The target was alkyl hydroperoxide reductase AhpD from Bacteria, shown here as a sequence that may be a single domain of the protein.

Target sequence: MRLETVIDALPAYAGDLRQNLDCVLSERGSPGLDAKQIRAVALASAIAARHRPLTEAITAFAAEELDERELDGVRSVTMVMGMTNIYYRFTHLVSNREYGGLRAGLRVGVLADPGIDKLTFELAAMAVSAINGCGLCMDSHEKVLRERAVGAEAVQSAVRIAAVVNALAVTLEQPRDAGAGPGRAELAGAA

Starting binder, 64 residues: DDYDLIQIAEIGAKRGIAMNVDDDDLSEDEVNELLDETVDYVLEQGPEDLDEAIDAAVAKFASR

Structure prediction before any mutation:
Amino acid sequence: MRLETVIDALPAYAGDLRQNLDCVLSERGSPGLDAKQIRAVALASAIAARHRPLTEAITAFAAEELDERELDGVRSVTMVMGMTNIYYRFTHLVSNREYGGLRAGLRVGVLADPGIDKLTFELAAMAVSAINGCGLCMDSHEKVLRERAVGAEAVQSAVRIAAVVNALAVTLEQPRDAGAGPGRAELAGAA
Amino acid sequence: DDYDLIQIAEIGAKRGIAMNVDDDDLSEDEVNELLDETVDYVLEQGPEDLDEAIDAAVAKFASR
Repeated sequence: MRLETVIDALPAYAGDLRQNLDCVLSERGSPGLDAKQIRAVALASAIAARHRPLTEAITAFAAEELDERELDGVRSVTMVMGMTNIYYRFTHLVSNREYGGLRAGLRVGVLADPGIDKLTFELAAMAVSAINGCGLCMDSHEKVLRERAVGAEAVQSAVRIAAVVNALAVTLEQPRDAGAGPGRAELAGAA
Repeated sequence: DDYDLIQIAEIGAKRGIAMNVDDDDLSEDEVNELLDETVDYVLEQGPEDLDEAIDAAVAKFASR
């Protein structure tokens, strides 16, 4: 499935979303990010938003700049963040501070060689952490990016991509308008 | 923003491994051991500035 097909299937109320998506997926609309970084962040965001047809469409878009090893690198980001965003949000938010004194014990060995360059990894990790709502994780990823001279504008761009892609997934889970394009089942694939 | 020492040490060690370790000779088991060693070092030192201690420990263990 192509991203254009997904966009054409959006309901009438999603006009702003269509405009925001066109903006954030462009280099002009995502200052501080290059074409590869935009695609890696978009793919990580789609995976984290958990709407399979959208993930398939954005995988095709990402493959324009990422090879198969790098695509697996982005998938490994979402795998690691899928564990750590849950765990550290729990230890941050739970009132009983005893859990903060316990080791997580989660294996994350892929971090040493994730298959994509490390700044692209961190930008994607920031986006996924924003979707999953882990404040501690976001602070850590932002600190790394800033220490490596990645400016606040680039970090903001990564999070803007995450916000728009997540909203797209939310919208695609909803009923289609009468007269919308090809089948709702095709877009909702995993349901 | 009051994070517990172990949370900061673990996340900082993962960050440091991701950014500074680029040695494909390490197995996944060895990378996880490096993570544990870095966290242990930071906790044993008991530093006043946890972020600086984490960065120093990761640099120390990443360079060996």

Every structure and outcome below was computed, not measured: the effect of each replacement was inferred from how a structure prediction model judged the interface, and whether any design really binds is unknown.

The first design carried Q7→M, in helix 1 of the binder. Q7 had packed on target Y88, T91 and L136 and hydrogen-bonded to T91. With Q7→M, binding was predicted to hold steady, and the working design was kept. M7 was not placed reliably, so its contacts cannot be described; nonpolar burial may have offset the lost hydrogen bond.

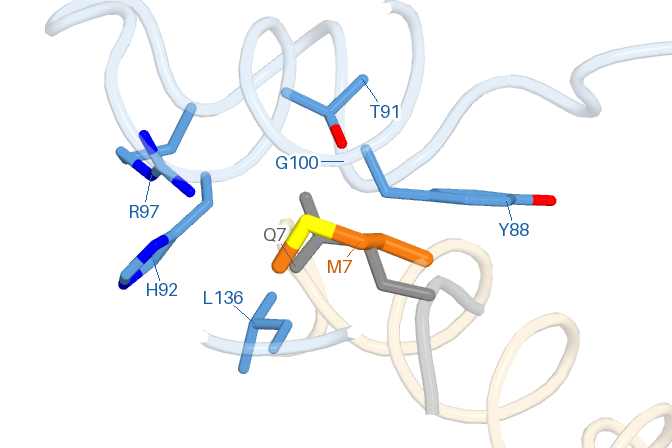
Close-up of Q7→M near target Y88, T91 and L136, with the old side chain gray, the new one orange and the target's residues blue. Each close-up shows one of several predicted models, with close polar atoms joined by dashes; some don't hold up in repeat predictions, and the text doesn't count them.

The next design combined I17→L and A18→Y in helix 1 with L35→V in helix 2. I17 had packed on target L111 and A112, the backbone of A18 had hydrogen-bonded to K118, and L35 had made only marginal contact with V108. Set against the working design, this variant was predicted to be inferior in binding, and it was dropped. No dependable pose was available, so the contacts do not explain the result or separate the three replacements.

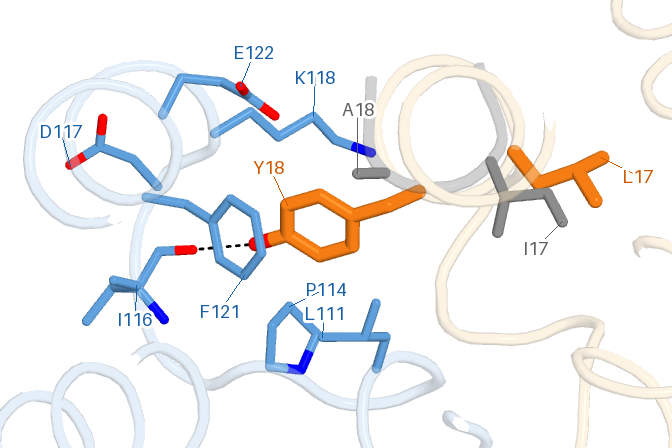
Close-up of I17→L and A18→Y, with target L111, K118, F121 and E122 among the residues drawn.

M19→F was then tried alone in helix 1, where M19 had packed on target K118, E122, V144 and R148. For the M19→F variant, binding to the target probably persisted unchanged, and the working design stayed as it was. F19 kept all four contacts and added L119, while Q7 gained a hydrogen bond to the backbone of L102 and lost L136. Both side chains are large and nonpolar, which may be why they were interchangeable here.

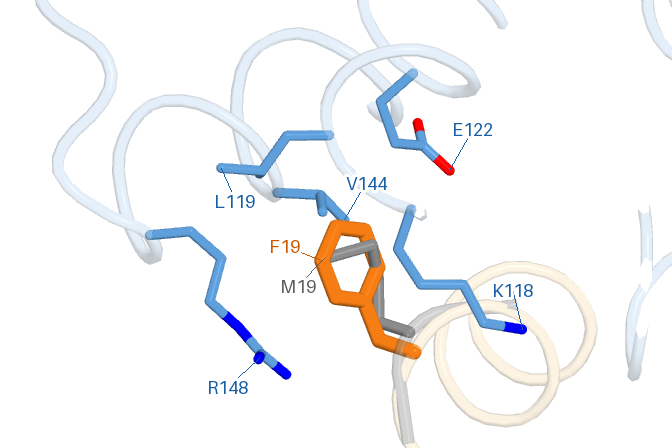
Close-up of M19→F with target K118, L119, E122, V144 and R148.

Another design paired Y3→N, in the loop before helix 1, with L35→F in helix 2. Y3 had no steady contact with the target, and L35 only brushed V108. Following Y3→N and L35→F, the target was predicted to be bound better than by the working design, and both replacements were carried forward. N3 packed on target R97 and formed a backbone-to-backbone hydrogen bond with G101, and F35 packed on V108. Elsewhere, I6 reached L102, E28 reached V110, and D36 replaced D29 in a salt bridge with R107. The larger nonpolar ring at position 35 probably covered V108 more fully, but the two replacements were not separated.

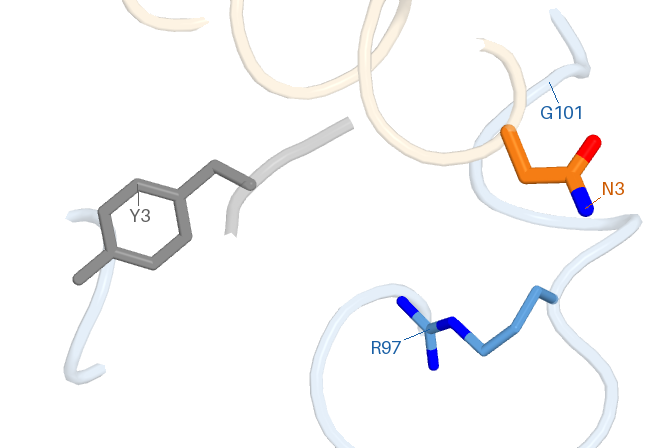
Close-up of Y3→N with target R97 and G101, the old binder laid onto the new pose.

I6→Y, I17→A, D22→E and D40→M were introduced together. I6 had packed on target G101, L102 and R103, and I17 on L111; D22, in the loop after helix 1, had lain at the edge of A112, and D40, in helix 2, had formed a salt bridge with R103. Regarding the target, this variant was predicted to be a far worse binder than the working design, which was retained. The new contacts could not be modelled reliably. Methionine cannot replace D40's negative charge beside R103, a likely cost, though its share is unknown.

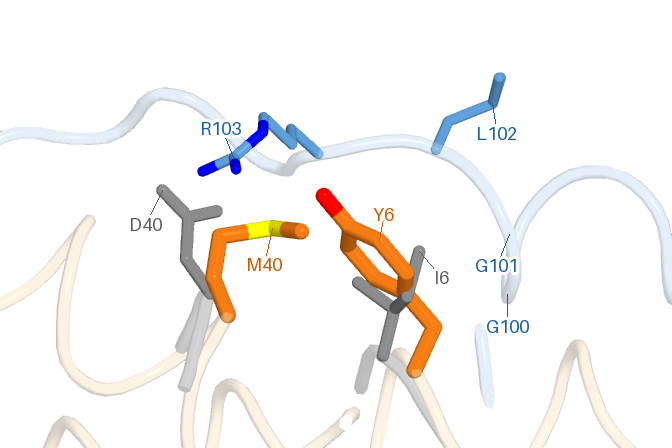
Close-up of I6→Y and D40→M with target G100, G101, L102 and R103.

The following design held I6→G, K14→Q and G16→L, all in helix 1. I6 had the contacts just described, K14 had packed on target T84, and G16 had touched nothing steadily. With I6→G, K14→Q and G16→L, binding was predicted to weaken greatly, and the working design was unchanged. There was no trustworthy pose. Glycine removed the whole side chain of I6, which may have contributed, but the three effects cannot be divided.

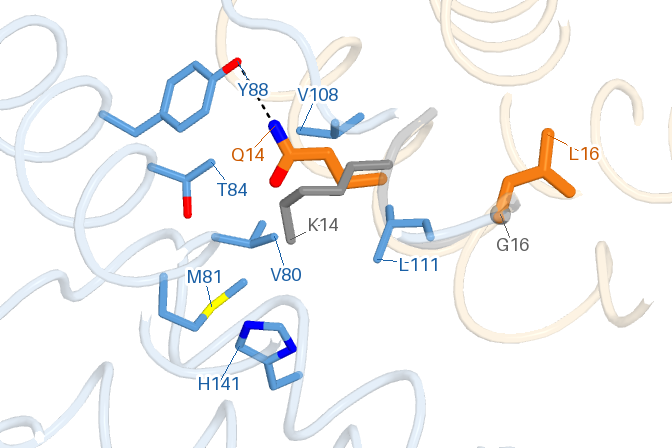
Close-up of K14→Q and G16→L, with target T84, Y88, V108 and L111 among the residues drawn.

K14→D tested the same helix 1 position alone, again replacing a lysine that had packed on target T84. Set against the working design, the K14→D variant was predicted to be far inferior in binding, and it was not kept. Its contacts could not be read. Aspartate is shorter than lysine and negatively charged, a probable poor match for a site bordered by nonpolar V108 and L111.

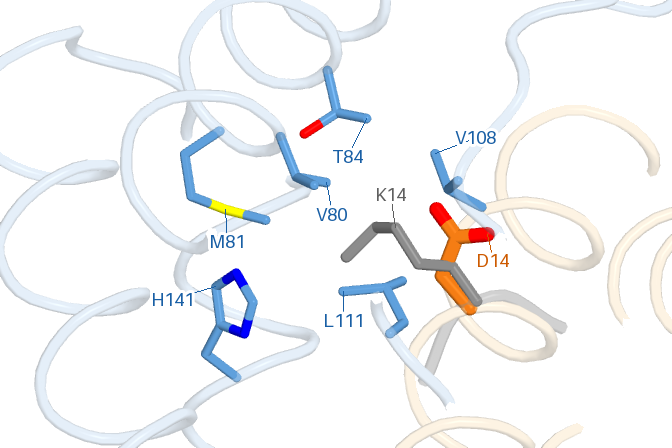
Close-up of K14→D, with target T84, V108 and L111 among the residues drawn.

K14→M replaced the same lysine, with the same contact to target T84. For the K14→M variant, binding to the target probably improved, and M14 entered the working design. M14 packed on T84, Y88, V108 and L111. E10 gained a salt bridge with R103, I17 reached A112 and A18 reached L111, while I6 lost L102, Q7 lost a backbone hydrogen bond with G100, and D23 lost D113. As the only replacement, K14→M accounts for the predicted gain, most likely because an uncharged, flexible side chain suited this largely nonpolar patch.

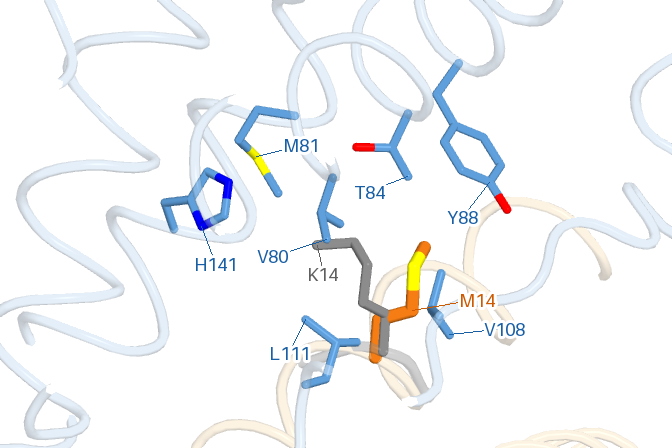
Close-up of K14→M, with target T84, Y88, V108 and L111 among the residues drawn.

Q7→M, A18→L, M19→F and D24→G were next combined. Q7 had packed on target Y88 and T91; A18 had packed on L111, with its backbone hydrogen-bonded to K118; M19 had packed on K118, E122, V144 and R148; and D24, in the loop, had only grazed D113. Following these replacements, the target was predicted to be bound better than by the working design, and all four were carried forward. M7 packed on Y88, T91, H92 and L136, and its backbone bonded to that of G100. L18 kept its backbone bond and packed on K118, F121 and E122; F19 added L119; G24 formed a backbone-to-backbone bond with A112. D23 gained a salt bridge with K118, though E10 lost its own with R103. Q7→M and M19→F had each been neutral alone in earlier backgrounds, so the gain may have come from A18→L, D24→G or the combination.

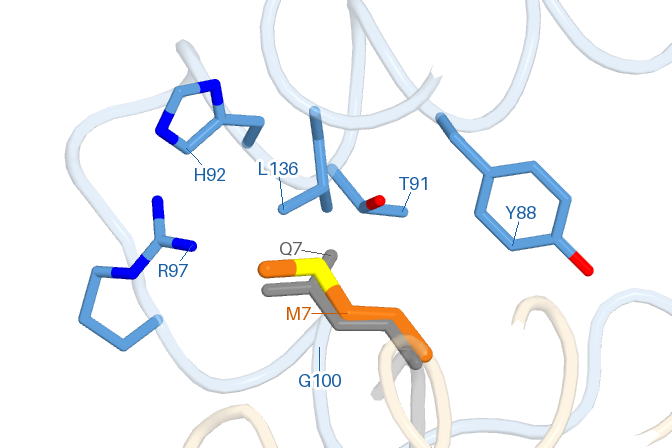
Close-up of Q7→M, with target Y88, T91, H92, G100 and L136 among the residues drawn.

E28→A and T38→V were both made in helix 2. E28 had packed on target G109, and T38 had no steady contact. Regarding the target, this variant was predicted to be as good a binder as the working design, which was left in place. A28 still packed on G109 and V38 touched nothing steadily, although E10 lost its packing on R103 and D23 its contact with D113. The charge of E28 probably mattered little here.

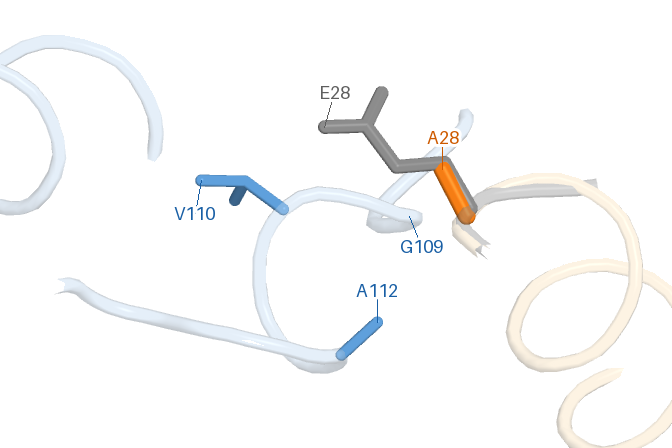
Close-up of E28→A with target G109, V110 and A112.

N3→P in the loop was joined by I6→A and G16→S in helix 1. N3 had packed on target R97 and shared a backbone bond with G101, I6 had packed on G101, L102 and R103, and G16 had made no steady contact. With N3→P, I6→A and G16→S, binding was predicted to improve, and the three replacements were adopted. P3 kept both of N3's contacts. A6 packed only on G101 but gained a backbone-to-backbone bond with G100, and S16 remained without steady contact. E10 and D36 both formed salt bridges with R103, while R15 lost one with E122. Less bulk at position 6 may have helped the backbones meet, but no single replacement can be credited.

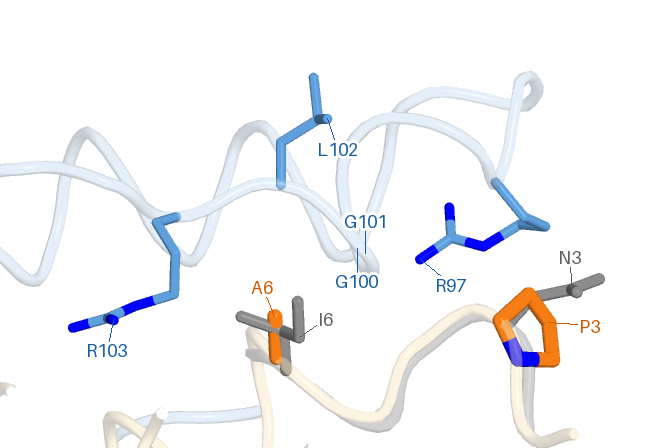
Close-up of N3→P and I6→A with target R97, G100, G101, L102 and R103.

A6→M was combined with E28→Q, D36→S and D40→Y in helix 2. A6 had the contacts just given, E28 had packed on target G109, D36 had formed salt bridges with R103 and R107, and D40 another with R103. Set against the working design, this variant was predicted to be inferior in binding, and it was set aside. M6 spread over G101, L102 and R103, and Q28 touched G109 and V110, but S36 scarcely met R103 and Y40 only packed on it. D29 recovered a salt bridge with R107. Losing two negative charges near the arginines probably outweighed the added packing.

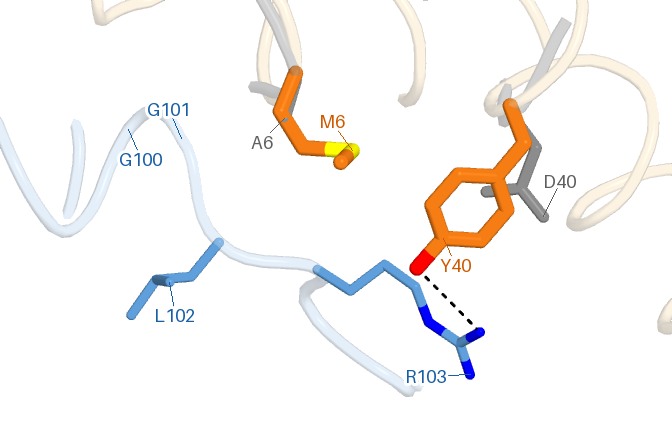
Close-up of A6→M and D40→Y with target G100, G101, L102 and R103.

I17→Q, D23→F and F35→L changed helix 1, the loop and helix 2. I17 had only skirted target L111; D23 had formed a salt bridge with K118 while lying close to like-charged D113; and F35 had packed on V108. For this variant, binding to the target probably deteriorated sharply, and the working design stood. The new contacts were not dependable. Phenylalanine could not preserve D23's salt bridge, one plausible cost among the three.

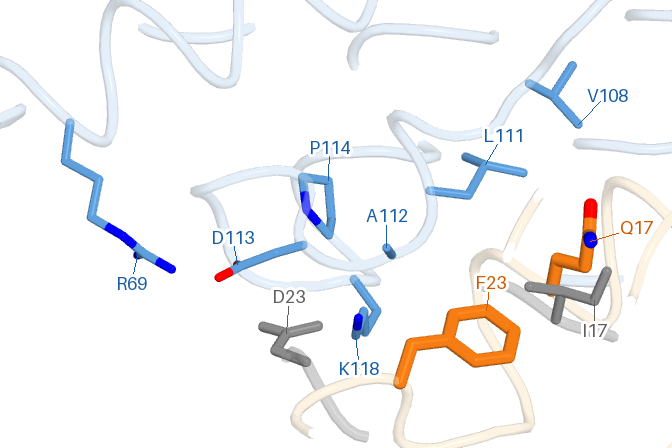
Close-up of I17→Q and D23→F, the variant laid onto the earlier design's pose, with target L111, D113 and K118 among the residues drawn.

L5→E, M14→R and F19→K in helix 1 were tested with D51→E in helix 3. L5 had been at the fringe of target G100, M14 had packed on T84, Y88, V108 and L111, F19 had covered K118, L119, E122, V144 and R148, and D51 had formed a salt bridge with K143 despite nearby E147. Following these replacements, the target was predicted to be bound far worse than by the working design, and none was kept. E5 remained marginal, R14 retained only T84 and L111, K19 exchanged its packing for a salt bridge with E147, and E51 lost its salt bridge. Placing charges where nonpolar side chains had packed was probably unfavorable.

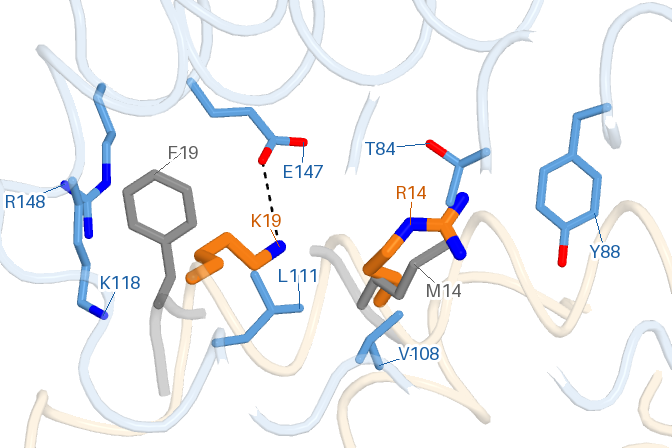
Close-up of M14→R and F19→K, with target T84, Y88, V108, L111 and E147 among the residues drawn.

L5→N in helix 1 was paired with V31→K in helix 2. L5 had sat at the margin of target G100, and V31 had packed on G109 and A112. Regarding the target, this variant was predicted to be a far worse binder than the working design, which did not change. N5 stayed marginal and K31 still touched G109 and A112. A6 gained L102 and I17 gained L111 and A112, but D23 lost its salt bridge with K118 and G24 its backbone bond with A112. Lysine's charge probably suited this nonpolar contact poorly, though L5→N may also have contributed.

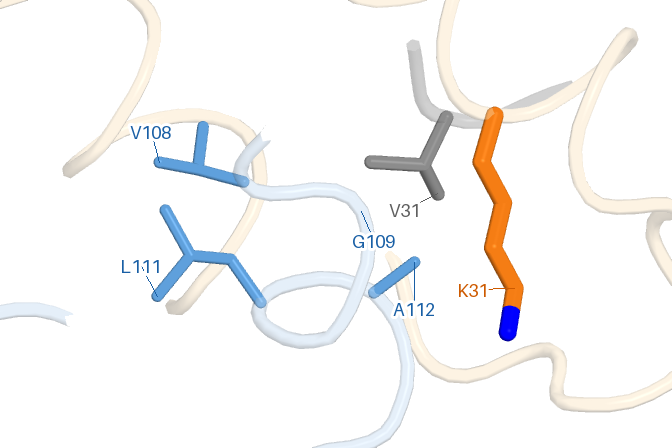
Close-up of V31→K with target V108, G109, L111 and A112.

I11→L was made alone in helix 1, where I11 had packed on target Y88 and L136. With I11→L, binding was predicted to hold steady, and I11 was retained. L11 packed on the same two residues, and R15 gained a salt bridge with E122 and contact with H141. The two side chains are similar in size and equally nonpolar, which probably explains the small effect.

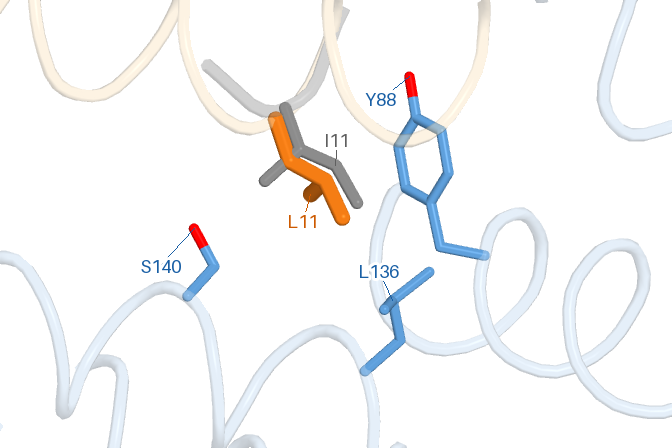
Close-up of I11→L with target Y88, L136 and S140.

E10→Q, also in helix 1, removed one charge. E10 had hydrogen-bonded to target Y88 and to the backbone of A104, formed a salt bridge with R103, and packed on Y88 and R103. Set against the working design, the E10→Q variant was predicted to be inferior in binding, and E10 stayed. Q10 kept the packing and bonded to the backbone of L102 and A104, but lost the bond to Y88 and the salt bridge; D36 also lost its salt bridge with R103. Neutral glutamine cannot pair with arginine's charge, the likeliest reason for the decline.

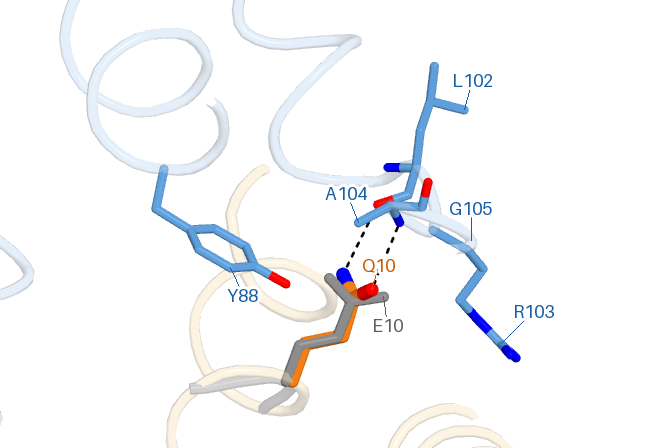
Close-up of E10→Q with target Y88, L102, R103, A104 and G105.

M7→F and F19→K in helix 1 were combined with V31→T and F35→Q in helix 2. M7 had packed on target Y88, T91, H92, G100 and L136, with a backbone bond to G100; F19, V31 and F35 had the contacts already described. For this variant, binding to the target probably deteriorated by a wide margin, and it was not adopted. The modelled binder shifted on the target: F7 moved toward C137 and S140, K19 hardly met K118, T31 kept G109 and A112, and Q35 hydrogen-bonded to R107 and the backbone of L106. D4 lost its salt bridge with R97, and P3 its backbone bond with G101. Lysine at position 19, beside like-charged K118, was probably unfavorable, but the shift cannot be assigned to one replacement.

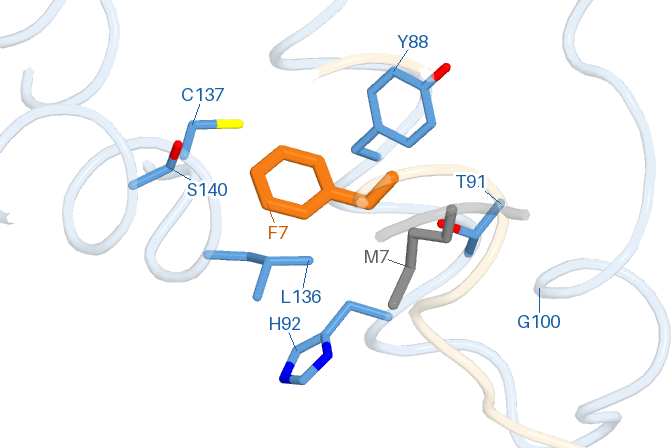
Close-up of M7→F, with target Y88, G100, L136, C137 and S140 among the residues drawn.

The best design overall was therefore the one that had adopted N3→P, I6→A and G16→S, and it was predicted to bind far better than the starting binder.

Best design: DDPDLAMIAEIGAMRSILFNVDDGDLSEDEVNELFDETVDYVLEQGPEDLDEAIDAAVAKFASR

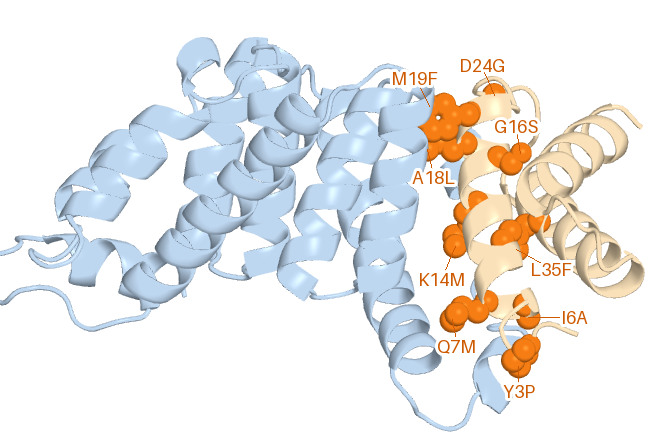
The whole final complex, with the target pale blue, the binder pale orange and the side chains that differ from the start shown as orange spheres.

Taken together, the predictions favored a nonpolar face on helix 1 bordered by well-placed acids. Position 14 gave the clearest lesson: methionine, covering target T84, Y88, V108 and L111, was favored over lysine, and aspartate was strongly disfavored. Position 11 accepted isoleucine or leucine against Y88 and L136. Position 19 accepted methionine or phenylalanine near K118 and V144, whereas both sets containing lysine there fared far worse. Methionine at position 7 was at least tolerated, and leucine at 18 belonged to a favorable set.

The target's arginines called for negative charge. Glutamate at position 10 was favored over glutamine opposite R103, and aspartates at 36 and 40 probably helped at R103 and R107, though their replacements were never isolated. D4 and D51 offered similar pairings with R97 and K143. In helix 2, the predictions favored keeping valine at 31 and phenylalanine at 35 against G109, A112 and V108; the evidence again came from combinations. Near G100 and G101, proline at 3 and alanine at 6 accompanied useful backbone bonds, but their separate effects remain unknown. The main things to avoid were charges within the nonpolar patches and the loss of acids facing the arginines.